The target was a pentapeptide repeat-containing protein from an Acidobacteriota bacterium: MLVVEINSYEIEPGAYLKGANLKGAYLFRVNLTRVNLEGANLQGANLTGAYLTGAYLTGANLTRANLEGAHLFRANLTGADLTFMSLTRANLTRANLTRANLEGANLTWANLTRANLTRANLEGTYLTGANLTGANLKGMGADEGTIWPEGLDLEAAGVTFD

The starting design was an 84-residue minibinder: DSPDDIVNLLRLTRKDTGKPYLYKLTTRPDGTVSARYLRMEDADGRSTDLADFPDSGLVVEFPAGTAFAELVRRLEAVPDELDQ

Here is the predicted structure of the unmutated complex.
């Protein structure tokens, strides 16, 4: 039917967009289920409400991007740069955020149920109202700027103080 | 034209004809989007340099929060309207 391209990159579910330059791209509520965005530049992109279930975002640059309300169930964000971006109300259930840099990111009311946050950088991260049930926080970094959800039992969530 | 605007090139290609249609998408800080139709005056539809495409003067405006699929659907119809 229709081939849709942003900056010469084909936009469709399962697309192969490894290393793509999508800086600032308008992708509001786009369907990118199982897309390969490994190492892609998504700085400042508008992915509000996007469908990214099972997407490969390993090592992607999402600095200052907007993924508010995005569907990231089982997405792979290993090593992604998520600094100063928004994931408010995003569904990150079972997402892999191992070694992701979430410094200054807004995850207010995000669903992080069973997410893997091992060795992630959570310095200055806003987690007000986030659901961290079953999340793995082993080895993560936090500081005085990290805003935890009310009622979180850090020991039960696997947080260790180094 | 504004330094705070974000510009992308949107290319829609119909699979049945292979005919491409190009739009300059301008996303403003308030989230509104304008889509300026770019006439395909030469055969090279693969260019990403906006200076390569004459300005048609046709602009479609979208409110903040317009889903990508809805924007695409609206813009898919523009060339048919121009063939009138």

Nothing here was measured; structures and binding effects alike were predicted by computation.

The first variant combined L9D, K15V and V33I. The binder's Leu9 had hydrogen-bonded through its backbone to target Asn7, Lys15 had touched target Met1 and Val3, and Val33 had rested on target Tyr26. Against the starting design, the prediction read: better. Asp9 added packing against Asn7, Val15 kept Met1 but left Val3, and Ile33 stayed on Tyr26, while binder Arg11 lost its salt bridge to target Glu5. No replacement could be credited alone, and all three entered the running best.

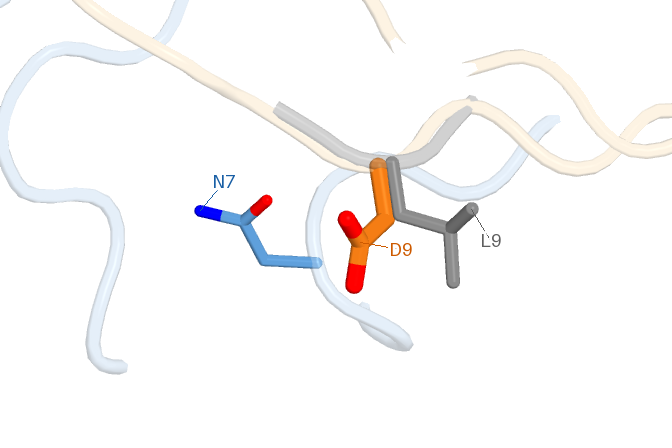
L9D is shown beside target Asn7, with the old side chain gray, the new one orange and the target blue. These views use one predicted model apiece and draw its polar contacts as dashes; a bond that most other predictions lack is treated as absent in the text.

Next came I33V with F68M. Binder Ile33 had touched target Tyr26, while Phe68, on the helix, had nestled among target Val4, Ile6, Ile11, Tyr26, Leu27 and Val30. According to the prediction, the pair made the binder worse at holding the target. Val33 still reached Tyr26, but Met68 lost Val4, Ile11 and Leu27, suggesting that a flexible chain filled this hydrophobic patch less well than a ring.

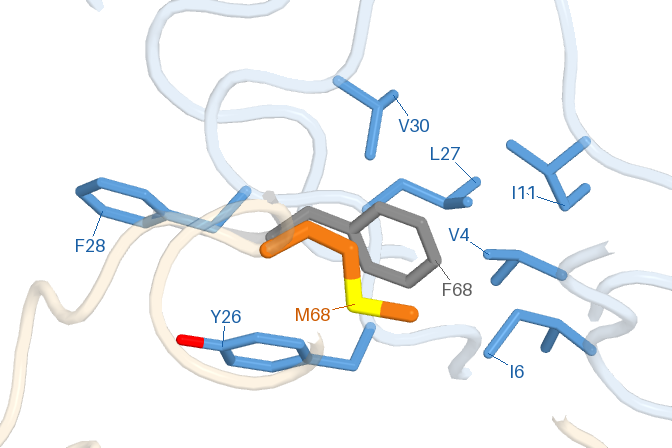
F68M is shown among target Val4, Ile6, Ile11, Tyr26, Leu27 and Val30.

Another variant paired I6V, where the binder's first strand touched target Gly24, with F68L in that same patch. Were these adopted, the target would be expected to be held more weakly. Val6 kept Gly24, but Leu68 packed only against target Ile6, so the missing ring seemed the likelier cause.

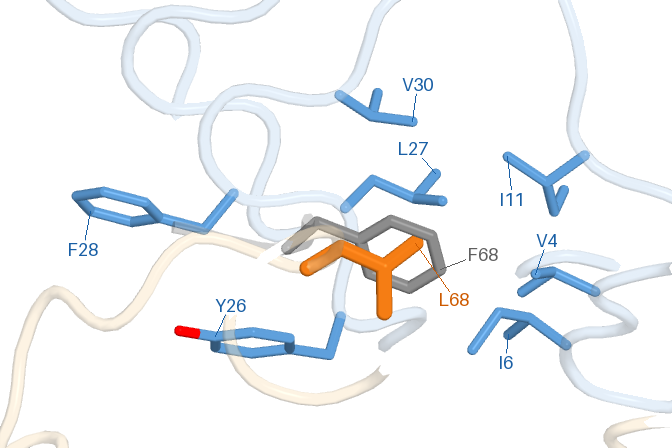
F68L is shown facing target Val4, Ile6, Tyr26 and Val30.

L12W and I33V changed the binder's strand residue lying against target Leu2 and Val4, and a contact with target Tyr26. Against the running best, the computed verdict was far worse. The binder could not be placed reliably, leaving no contacts to read. Tryptophan may have been too bulky for the leucine's space.

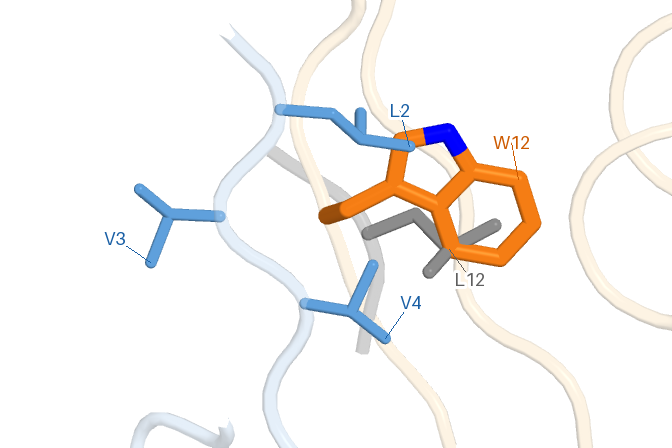
L12W is shown beside target Leu2, Val3 and Val4.

Then came I6E and P79N. Binder Ile6 had touched target Gly24, and Pro79, in the helix, had made no lasting contact. According to the prediction, these made the binder better at holding the target. Glu6 kept Gly24 and formed a salt bridge with target Lys23, a plausible source of the gain, although removing a helical proline might also have helped. Both were carried forward.

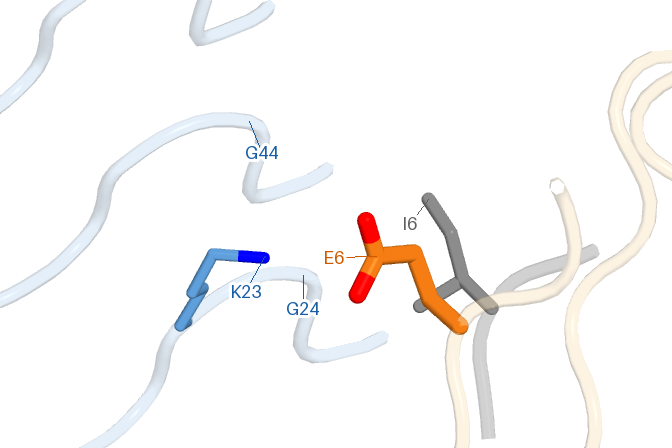
I6E is shown near target Lys23, Gly24 and Gly44.

E6V, R11Y and F68L altered that bridging glutamate, the arginine paired with target Glu5, and the ring in the hydrophobic patch. Were they adopted, the modelled hold would be far weaker. Tyr11 preserved the pairing, but Val6 could form no salt bridge, Leu68 packed only against target Ile6 and Val30, and binder Asn8 and Leu71 also lost contacts. Several losses probably added up.

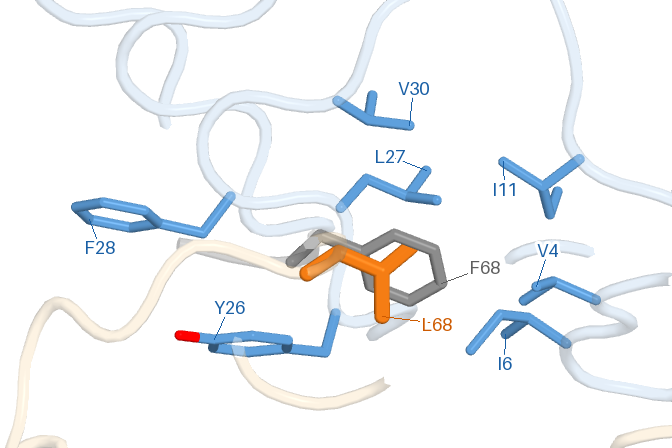
F68L is shown with target Val4, Ile6, Tyr26, Leu27 and Val30.

L12R and F68W replaced the binder's leucine on target Leu2 and Val4 and its phenylalanine in the adjoining patch. Compared with the running best, the prediction came out far worse. No trustworthy bound arrangement emerged. A charge among nonpolar residues, an oversized ring, or both could have been responsible.

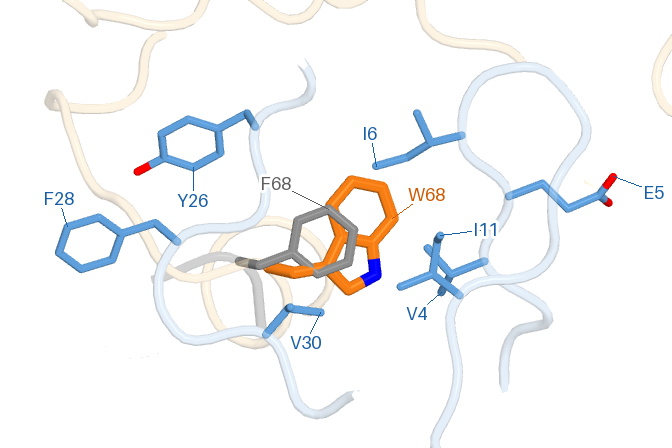
F68W is overlaid on the earlier design's pose, near target Val4, Ile6, Tyr26 and Phe28.

The next variant joined D4G, at a binder loop position with no persistent target contact, to I33V, against target Tyr26. According to the prediction, the binder became better at holding the target. Gly4 made no lasting contact either, and Val33 still touched Tyr26, so the contacts did not explain the gain. Both joined the running best, which made I33V a less likely culprit in the earlier losses.

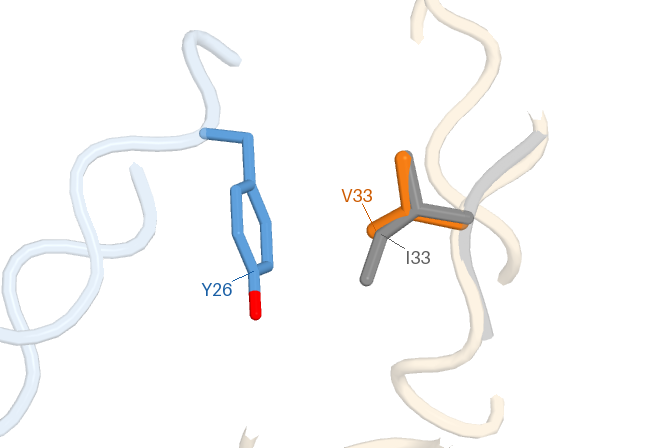
I33V is shown against target Tyr26.

F68E and L71M both fell in the binder's helix, where Phe68 had filled the hydrophobic patch and Leu71 had leaned on target Tyr26. With these adopted, the predicted grip would be much weaker. Met71 kept Tyr26, but Glu68 retained only the backbone hydrogen bond to target Phe28, and the bridge to target Lys23 disappeared. A carboxylate was probably costly to bury on so nonpolar a surface.

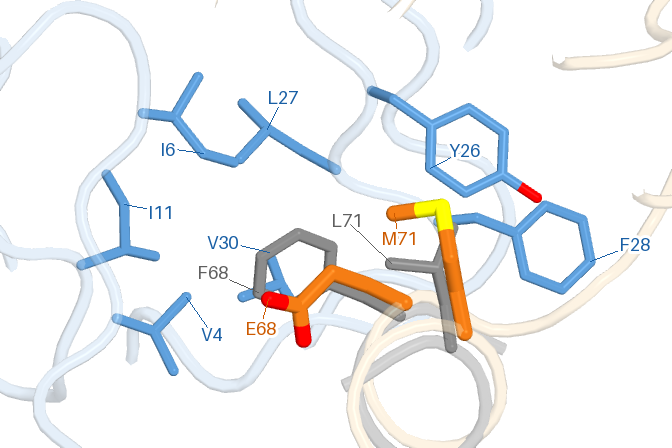
F68E and L71M are shown with target Val4, Ile6, Tyr26 and Phe28.

E6H, T48V and F68H changed the binder's partner for target Lys23, a loop threonine without steady contact, and the central ring. The computed result against the running best: far worse. His6 lost the salt bridge, Val48 remained uninvolved, and His68 packed only against target Tyr26 and Val30. A smaller, polar ring seemed a poor substitute, though its effect was not isolated.

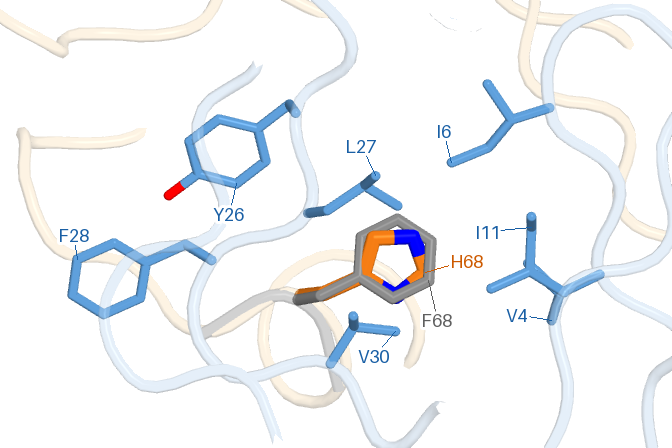
F68H is shown among target Val4, Ile6, Tyr26 and Val30.

E6P, N8Q and V15E came together. Binder Glu6 had bridged to target Lys23; Asn8 had bonded to that lysine's backbone while touching target Ile6, Asn7 and Ala25; Val15 had covered target Met1 and Leu2. According to the prediction, the trio left the binder far worse at holding the target. Pro6 lost the bridge, Gln8 bonded to target Tyr26's backbone instead, and Glu15 exchanged Leu2 for target Val3. Losing both links to Lys23 may have mattered.

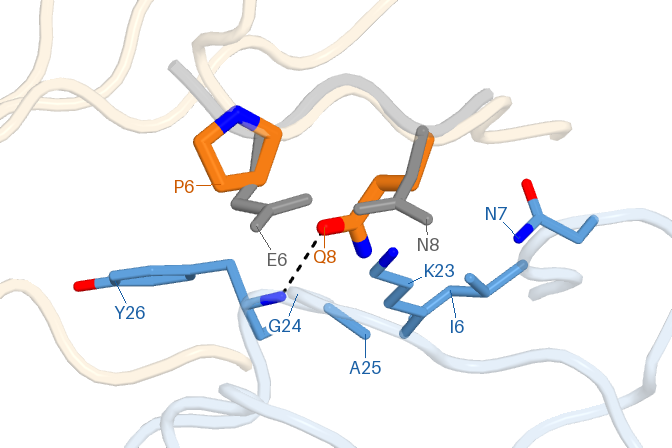
N8Q and E6P are shown near target Ile6, Asn7 and Lys23 through Tyr26.

R11H and F68L replaced the binder residues lying on target Glu5 and in the hydrophobic patch. Were they adopted, a far looser hold would be expected. His11 kept the arginine's contacts, whereas Leu68 packed against target Ile6 alone, and both links to target Lys23 vanished. Again, leucine appeared unable to cover the ring's surface.

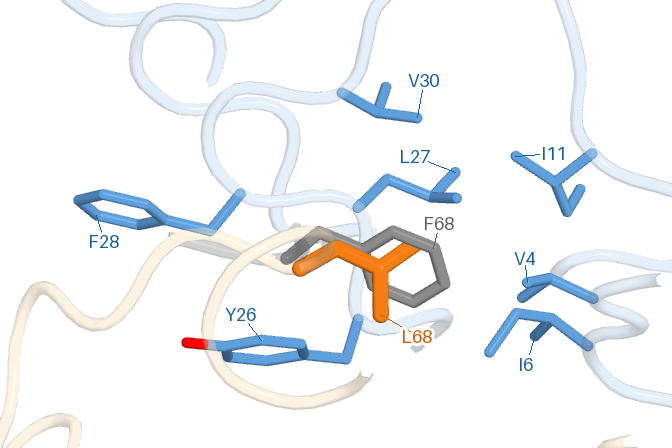
F68L is shown beside target Val4, Ile6, Tyr26 and Phe28.

N8Q was then paired with T66I. Binder Asn8 had bonded to the backbone of target Lys23, and Thr66, in a loop, had bonded through its own backbone to target Tyr26. Against the running best, the prediction read: worse. Ile66 added packing on Tyr26, but Gln8 lost target Asn7 and the Lys23 bond, and the salt bridge went too. Glutamine was perhaps too long for this spot.

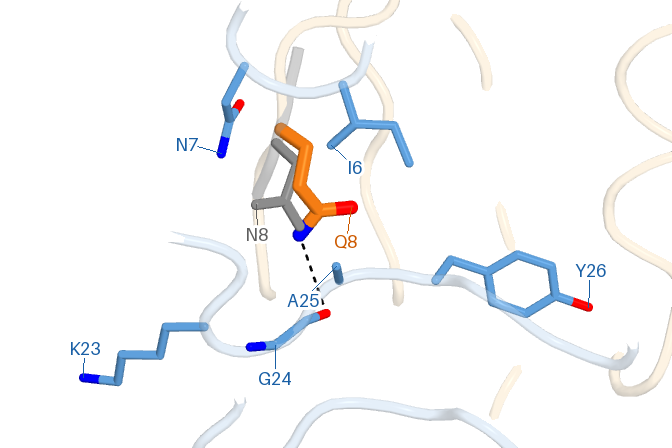
N8Q is shown with target Ile6, Asn7, Lys23 and Ala25.

D9P and R11P fell on the binder's first strand, whose backbone had paired at these positions with target Asn7 and Glu5. According to the prediction, they made the binder much worse at holding the target. No dependable complex was obtained. Proline has no amide hydrogen to donate and distorts strands, so the pairing probably broke.

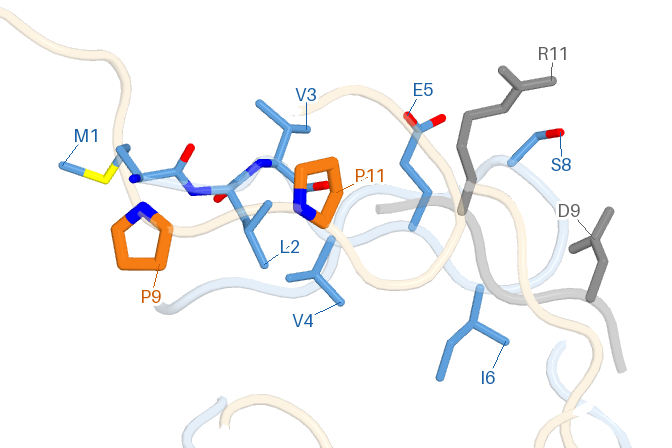
R11P and D9P are overlaid on the earlier design's pose, beside target Met1 through Ile6 and Ser8.

N8A and E41T changed the binder's asparagine between target Asn7 and Lys23 and a loop glutamate with no regular target partner. With these adopted, the modelled hold would be far weaker. Ala8 only grazed target Ile6 and Asn7, Thr41 gained nothing, and the salt bridge was lost. Alanine was probably too short, and its side chain could offer no hydrogen bond.

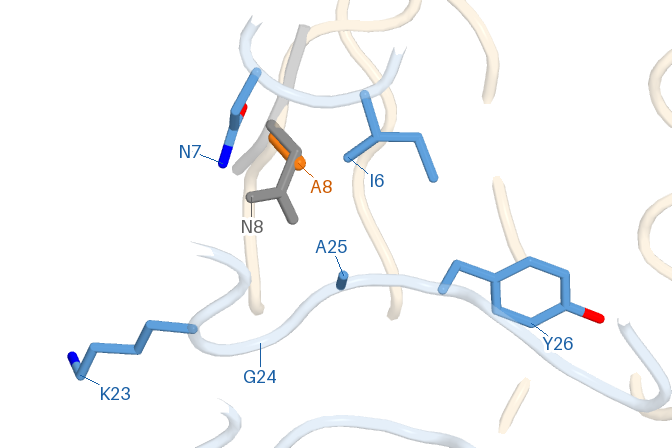
N8A is shown near target Ile6, Asn7, Lys23 and Ala25.

Another variant carried T27I, S47R and E76Q. Binder Thr27 had brushed target Gly24 and Tyr26, Ser47 had lacked steady contact, and Glu76 had rested on target Leu2. The computed verdict against the running best was far worse. Ile27 packed against Tyr26, Arg47 found no partner and Gln76 kept Leu2, which explained little. Elsewhere, both links to target Lys23 were lost, possibly through a shift in how the binder sat.

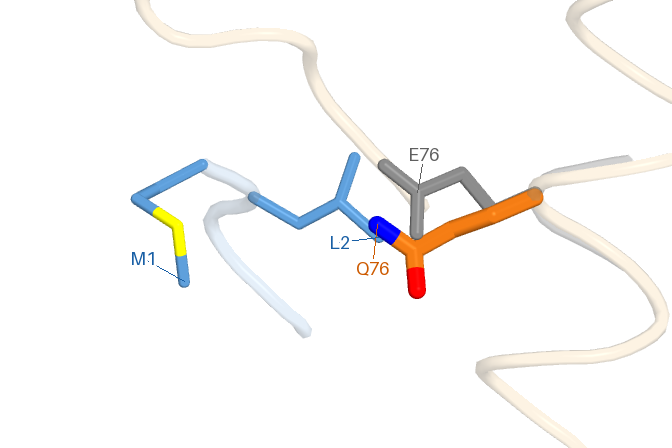
E76Q is shown beside target Met1 and Leu2.

The best design overall carried D4G, I6E, L9D, K15V and P79N, with position 33 back at valine. It was predicted to bind far better than the start, with a confidently modelled interface: DSPGDEVNDLRLTRVDTGKPYLYKLTTRPDGTVSARYLRMEDADGRSTDLADFPDSGLVVEFPAGTAFAELVRRLEAVNDELDQ

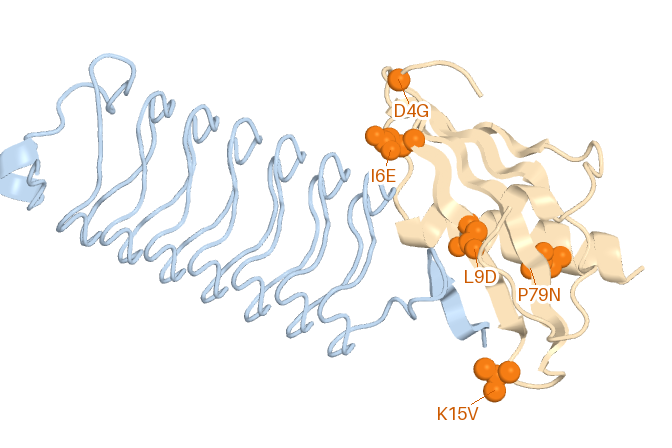
The whole final complex is shown with the target pale blue, the binder pale orange and side chains differing from the start as orange spheres.

So what did this target want? The predictions favored a binder strand pairing with the target's N-terminal stretch, using the backbone at binder positions 9, 11, 13 and 15 to meet target Asn7, Glu5, Val3 and Met1. They favored phenylalanine at binder position 68, spanning target Val4, Ile6, Tyr26, Leu27 and Val30; every variant that replaced it fared worse, though always alongside other replacements. Around it sat modest hydrophobic side chains, with binder Leu12 and Val72 on target Val4, and binder Val33 and Leu71 on target Tyr26.

At the polar edge, the predictions favored glutamate at binder position 6 for the charge of target Lys23, and asparagine at 8 for that lysine's backbone. They went against variants with prolines in the pairing strand, a bulky or charged residue at 12, a longer or shorter side chain at 8, or any of the tested substitutes for Phe68.